Substitutions in a helical minibinder against a PIN family toxin

An arginine, able both to pair with an acid and to lie against hydrocarbon, marked one edge of the site on the target, a putative bacterial toxin-antitoxin system toxin of the PIN family. All structures and binding effects described here were predicted by computation, and none was measured.

Target sequence: MLKVCLDTNVWLSGIAYSGPPAEVVTMAMGRKFQIVTSSFILDEMERNLVTKFGVHFKKAKALRFRIAQIADVYDPKGTVRVIKDHFADNLVLETAWIGRARYLVTGDKQHLLPLKIFRHVKILSSAEFLAELGR

Starting binder: QNKFLEGVISFFETIVRKIFKRIKKRLKKKEKGKEEGKEEVIEKIIDAFLEVLERYQELRQRLRRRQ

Predicted structure:
């Protein structure tokens, strides 16, 4: 099964808005690919659902728990330091790499997308990822 | 073994596609009309995802029991 890592903002945008991130998240929930993630990413998602989108904390926690049940969850050690002064982005890269994800899906045009590839992990926007799968 | 699991997964994907279609309609309505509070619409979307994930776990438990 194809392994894909989604950054935090793809999760949030996919839940809160329409567009390519919503389709990517729906594919993840429909088991079209194996989710590669970390507690760091899921904790950020949960926190932002509550603080930025006003979701009730029990519901955000339940969603986090259920995603973790179907995902491959990894704990990055902080050994990846490709992006200067952006610790969170480096943890996302490390998660995708140690989880053997084929793709990292992100909207980060400033730091992640310009890398294009990291140790066989192809870095794509949600729209680019959907196009790669012929959707 | 794989054929049975593929059949079960295909049926589950059909259900997910129907839920996804309903989610798309709600997201489109939210953007055009702004008739519901943003929180309430987002929570309904999360409820749909939770339902999908819970049904998947129930199905996996039933398949595991048959092994």
């Amino acid at each position: 099964m194809l392994k894909v890592c989604l950054d935090t903002n793809v999760w949030l945008s996919g839940i809160a808005y329409s567009g390519p991130p919503a389709e990517v998240v729906t594919m993840a929930m429909g088991r079209k690919f194996q989710i590669v993630t970390s507690s760091f990413i899921l904790d950020e998602m949960e926190r932002n659902l509550v603080t930025k989108f006003g979701v009730h904390f029990k519901k955000a926690k339940a969603l986090r728990f259920r995603i973790a049940q179907i995902a491959d969850v990894y704990d990055p050690k902080g050994t990846v330091r490709v992006i200067k002064d952006h610790f969170a982005d480096n943890l996302v890269l490390e998660t995708a790499w140690i989880g053997r994800a084929r793709y990292l899906v992100t909207g980060d045009k400033q730091h992640l997308l310009p890398l294009k590839i990291f140790r066989h992990v192809k870095i794509l926007s949600s729209a680019e990822f959907l196009a790669e799968l012929g959707r | 073994q794989n054929k049975f699991l593929e059949g079960v997964i295909s049926f589950f994907e059909t259900i997910v596609r129907k839920i996804f279609k309903r989610i798309k309609k709600r997201l489109k309505k939210k953007e055009k009309g702004k008739e519901e509070g943003k929180e309430e619409v987002i929570e309904k979307i999360i409820d749909a995802f939770l339902e999908v994930l819970e049904r998947y776990q129930e199905l996996r438990q039933r398949l595991r029991r048959r092994q």

That arginine, target R66, met L50, L53 and E54 of the 67-residue binder, whose second helix supplied most of the initial contacts. Substitutions below always refer to the binder.

1. Relative to the starting design, I42V, E43D, I45L and L50I were predicted to weaken the interaction. All lay in helix 2, where L50 had rested against target A62, L63 and R66, and E43 had paired with target K59. Altered reach or branching may have spoiled the fit, but no reliable complex emerged.

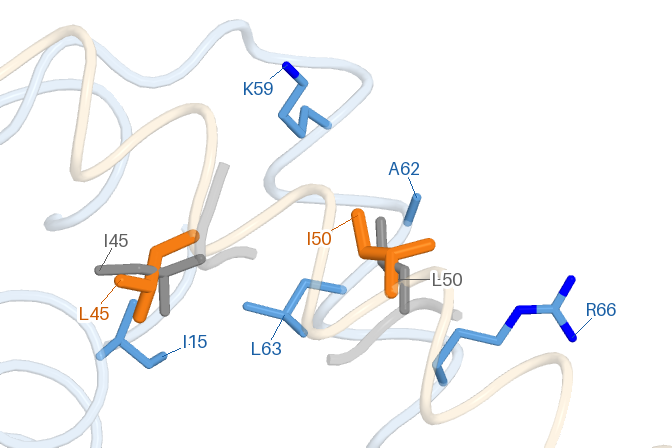
L50I and I45L near target I15, A62, L63 and R66, with old side chains gray, new ones orange and target residues blue. Only one of the repeated predictions is pictured each time, with dashes for its possible hydrogen bonds; some don't hold up in repeat predictions, and the text doesn't count them.

2. Introducing F49Y, E54D and Y56L in helix 2 gave no appreciable shift in predicted binding. The new hydroxyl hydrogen-bonded to target T26, and D54 kept the salt bridge to target R66. L56 traded a hydrogen bond with target R31 for contact with target G30, so gains and losses may have cancelled.

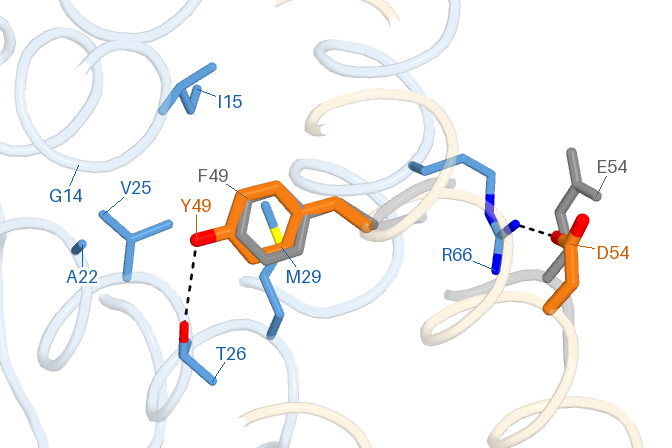
F49Y and E54D with target V25, T26, M29 and R66.

3. The mutant with E13D, I42V, D47F and V52L was expected to bind far less avidly than the running best. Its placement was uncertain, but D47F necessarily removed the charge paired with target K59, and E13D shortened the helix 1 partner of target K32.

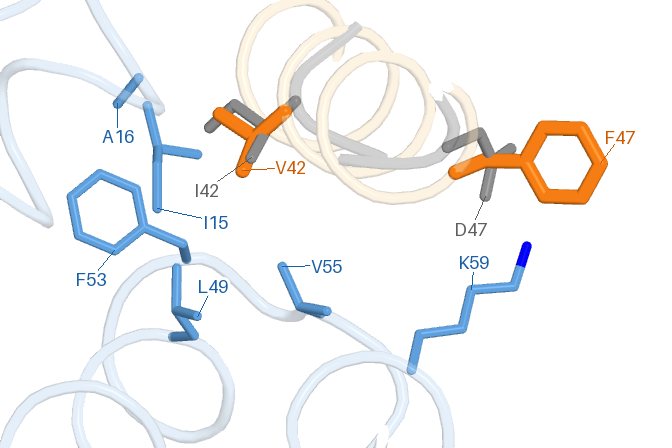
I42V and D47F with target A16, F53 and K59.

4. Against the running best, E39Q, I45M, L50F and Y56L made the modelled interaction weaker. No dependable pose was obtained. One possibility was that phenylalanine was too bulky for the leucine's place beside target A62 and L63.

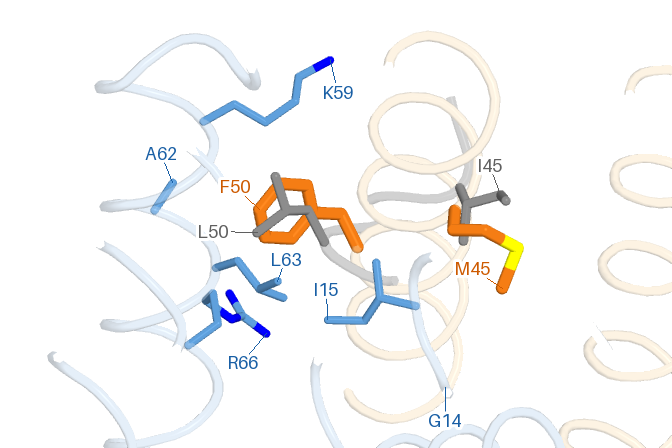
L50F and I45M with target I15, A62, L63 and R66.

5. Introducing K24R, F49Y, V52M and L53M improved predicted binding, and all were carried forward. R24 brought helix 1 against target S18, while Y49 again hydrogen-bonded to target T26. M52 reached target M29 more fully than valine had, and M53 retained that contact, suggesting that flexible nonpolar chains suited this patch.

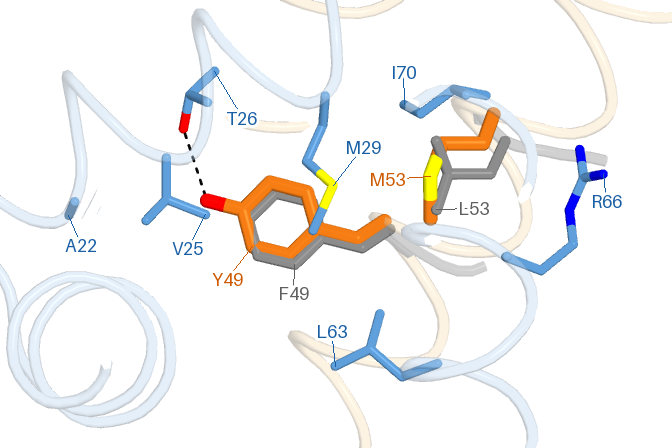
F49Y and L53M with target T26, M29, R66 and I70.

6. With K38Q, E54D and Y56L, the binder was expected to bind about as avidly as the running best, which was retained. D54 restored a salt bridge to target R66, but Q38 and L56 only grazed the target, and binder E13 lost its pairing with target K32.

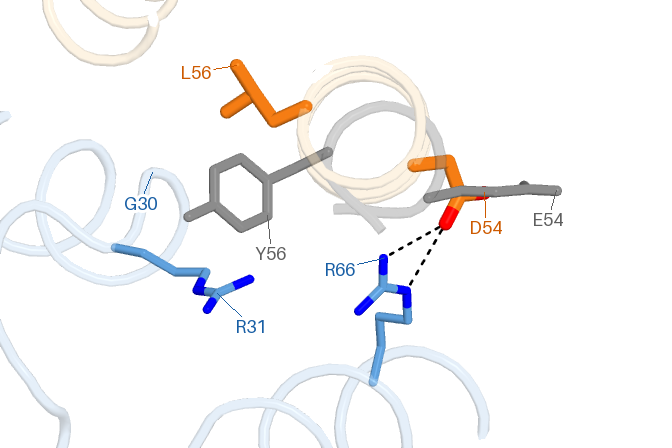
Y56L and E54D with target G30, R31 and R66.

7. Relative to the running best, E13Q, R17F, K28L and K38Q strengthened the computed interaction and were kept. In helix 1, R17 had sat near the like-charged target R135, whereas F17 covered target T26, M27, G30 and K32, plausibly replacing repulsion with burial. Q13 exchanged a salt bridge for a hydrogen bond to the target G30 backbone. L28 met target S18, and Q38 met target F53.

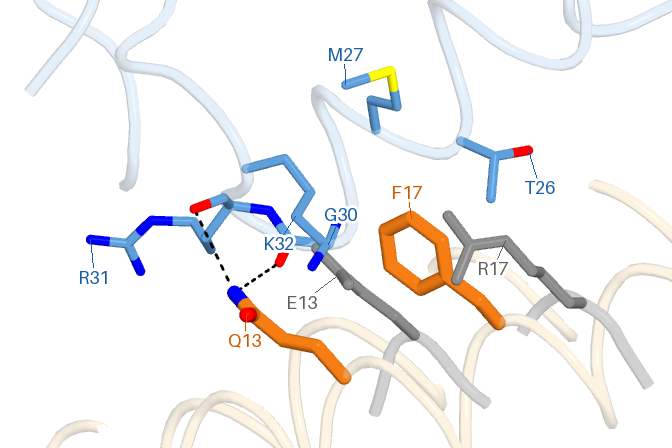
R17F and E13Q with target T26, M27, G30 and K32, the old binder laid onto the new pose.

8. Adding E39Q, E54D and Y56L improved modelled binding, giving a new running best. Q39 lay against target G54 as glutamate had, D54 paired with target R66, and L56 moved from target R31 to G30. The latter two substitutions had already appeared in neutral mutants, and the contacts did not explain the gain.

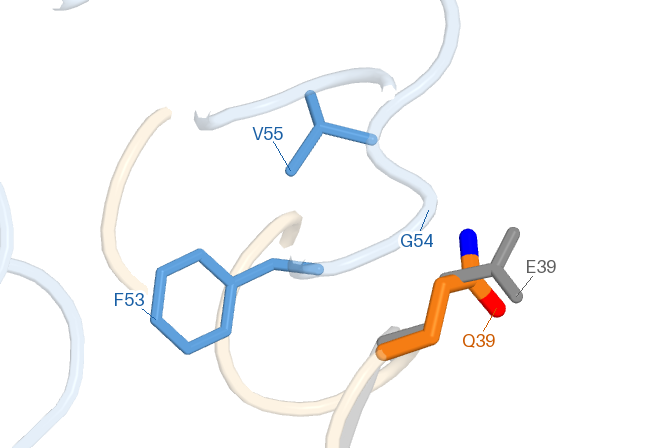
E39Q with target F53, G54 and V55.

9. The binder carrying F20Y, L28Q, I42V and Q57L was predicted to bind much less avidly than the running best. In helix 1, Y20 lost contact with target T26 and Q28 only brushed target S18. In helix 2, V42 lost target F53, and L57 could not hydrogen-bond to target R66 as glutamine had. These losses may have accumulated.

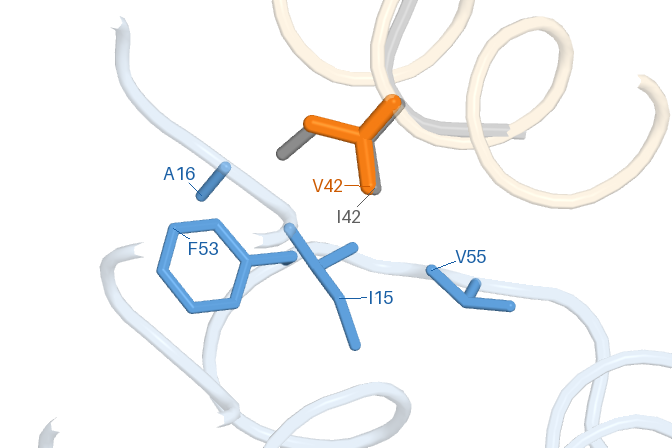
I42V with target A16, F53 and V55.

10. Compared with the running best, S10A, E40Q, I42V and Y49L left the predicted interaction essentially unchanged and were not adopted. Positions 10 and 40 stayed clear of the target. V42 retained target F53 this time, so valine could be accommodated. L49 kept target M29 but lost the hydrogen bond to target T26, a loss perhaps offset by new bonds from binder Q13.

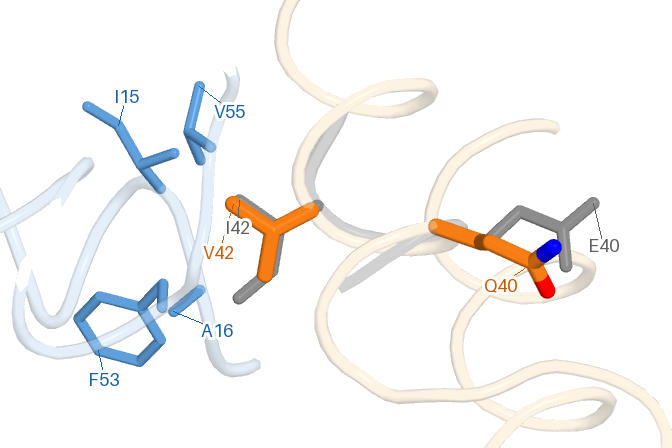
I42V and E40Q with target A16, F53 and V55.

11. Introducing F17L, F20Y and R24K in helix 1 brought a steep decline in computed binding. R24 had hydrogen-bonded to the backbone of target G14, I15 and Y17, as its branched guanidinium group is well suited to do. K24 and L17 made no lasting contacts. Y20 took over those backbone bonds, apparently without compensating.

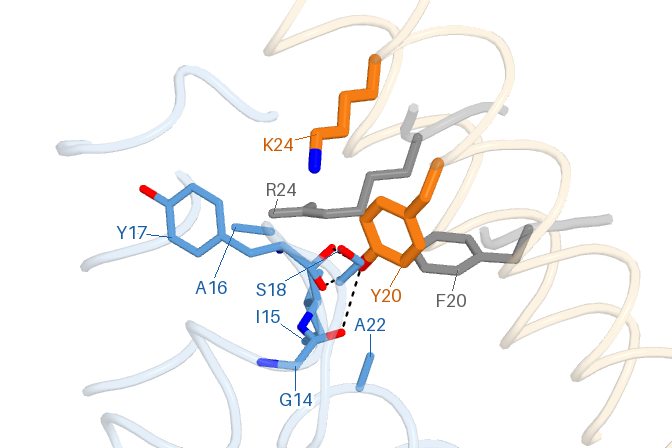
F20Y and R24K with target G14, I15, Y17 and S18, the old binder laid onto the new pose.

12. The mutant with R24S, E43D, I46L and L50F was expected to bind far less avidly than the running best. No trustworthy complex was modelled. I46 had nestled among target I15, L49, V55, K59 and L63, where even an isomer might fit poorly, and serine lacked the reach of R24.

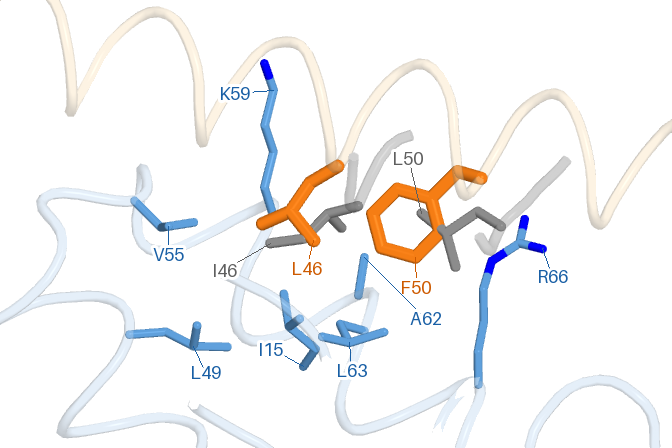
I46L and L50F with target I15, L49, V55 and L63.

13. Relative to the running best, F17W, E43W, L50E and D54P greatly weakened the predicted interaction. Without a credible pose, the causes remained conjectural. L50E placed a charge where leucine had met target L63, the tryptophans added bulk, and proline removed the partner of target R66 while probably distorting helix 2.

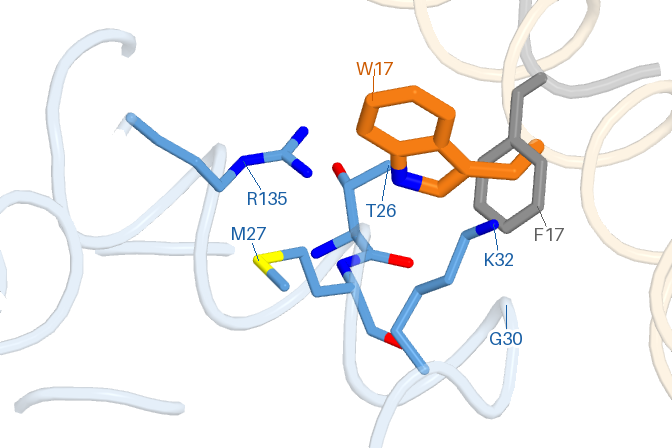
F17W with target T26, M27, G30 and K32.

14. Introducing F20I, G33N, R55A and R60M improved predicted binding, and all were retained. M60, late in helix 2, kept contact with target R31 without arginine's like charge, a plausible source of the gain. I20 only skimmed target T26, positions 33 and 55 remained outside the interface, and Q13 regained hydrogen bonds to target G30 and K32.

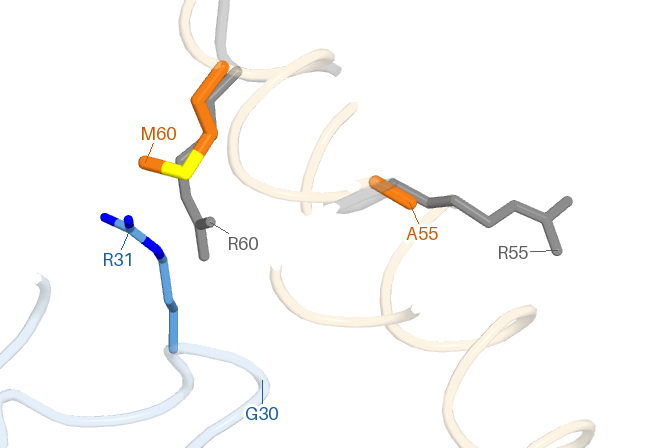
R60M and R55A with target G30 and R31.

15. With F17Y, R24H, E43Q and I46K, the binder was expected to bind much less avidly than the running best. Its pose could not be settled. Lysine would have put a charge into the largely nonpolar surroundings of I46, beside target K59, and histidine probably could not reproduce the backbone bonds of R24.

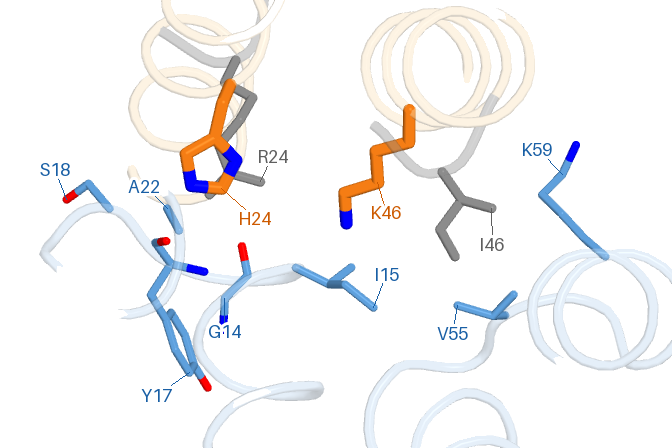
I46K and R24H with target G14, I15, Y17, V55 and K59, the mutant laid onto the earlier design's pose.

16. Against the running best, F17L, D47F and Y49W made the modelled interaction far weaker. L17 shifted to target A22 and E23, F47 forfeited the salt bridge to target K59, and W49 lost the hydrogen bond to target T26. The larger ring reached target G14 and I15, perhaps displacing binder R24, which lost its bonds to both.

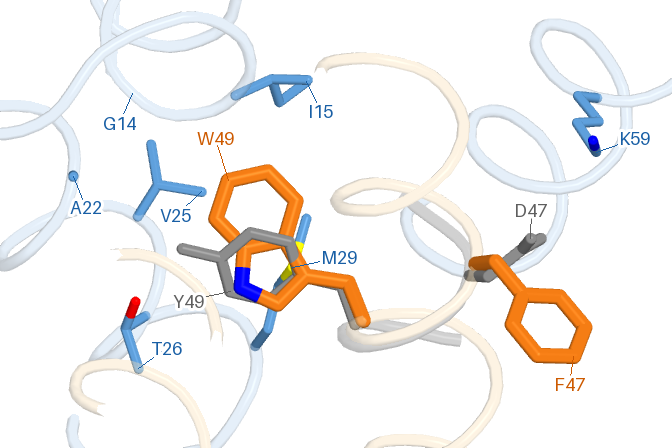
Y49W and D47F with target G14, I15, T26, M29 and K59.

Mutant 14 was the best design overall, combining the substitutions of mutants 5, 7, 8 and 14. It had a confidently modelled interface and was predicted to bind far better than the starting design.

Final binder: QNKFLEGVISFFQTIVFKIIKRIRKRLLKKEKNKEEGQQEVIEKIIDAYLEMMDALQELMQRLRRRQ

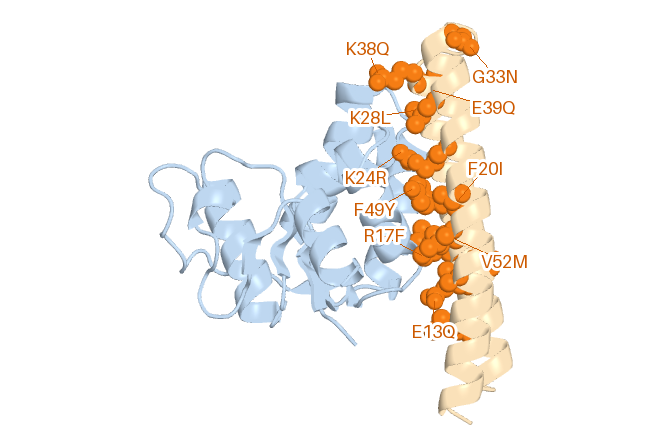
The final complex, with the target pale blue, the binder pale orange and side chains differing from the start as orange spheres.

Because substitutions came in groups, individual preferences remained inferences. In helix 2, the predictions favored aliphatic residues at binder positions 42, 46 and 50, facing target A16, F53, I15 and L63, with I46 and L50 left intact. They favored Y49, M52 and M53 around target M29, although leucine was tolerated at 49. At the margins, they favored E43 and D47 beside target K59, and D54 and Q57 beside target R66. In helix 1, they favored F17 over target T26 and G30, R24 against the backbone around target I15, and Q13 beside target K32.

The predictions argued against charge at binder positions 46 and 50, bulkier rings at 17 and 49, leucine at 17, tyrosine at 20, proline within helix 2, and positive charges facing target R31 or R135.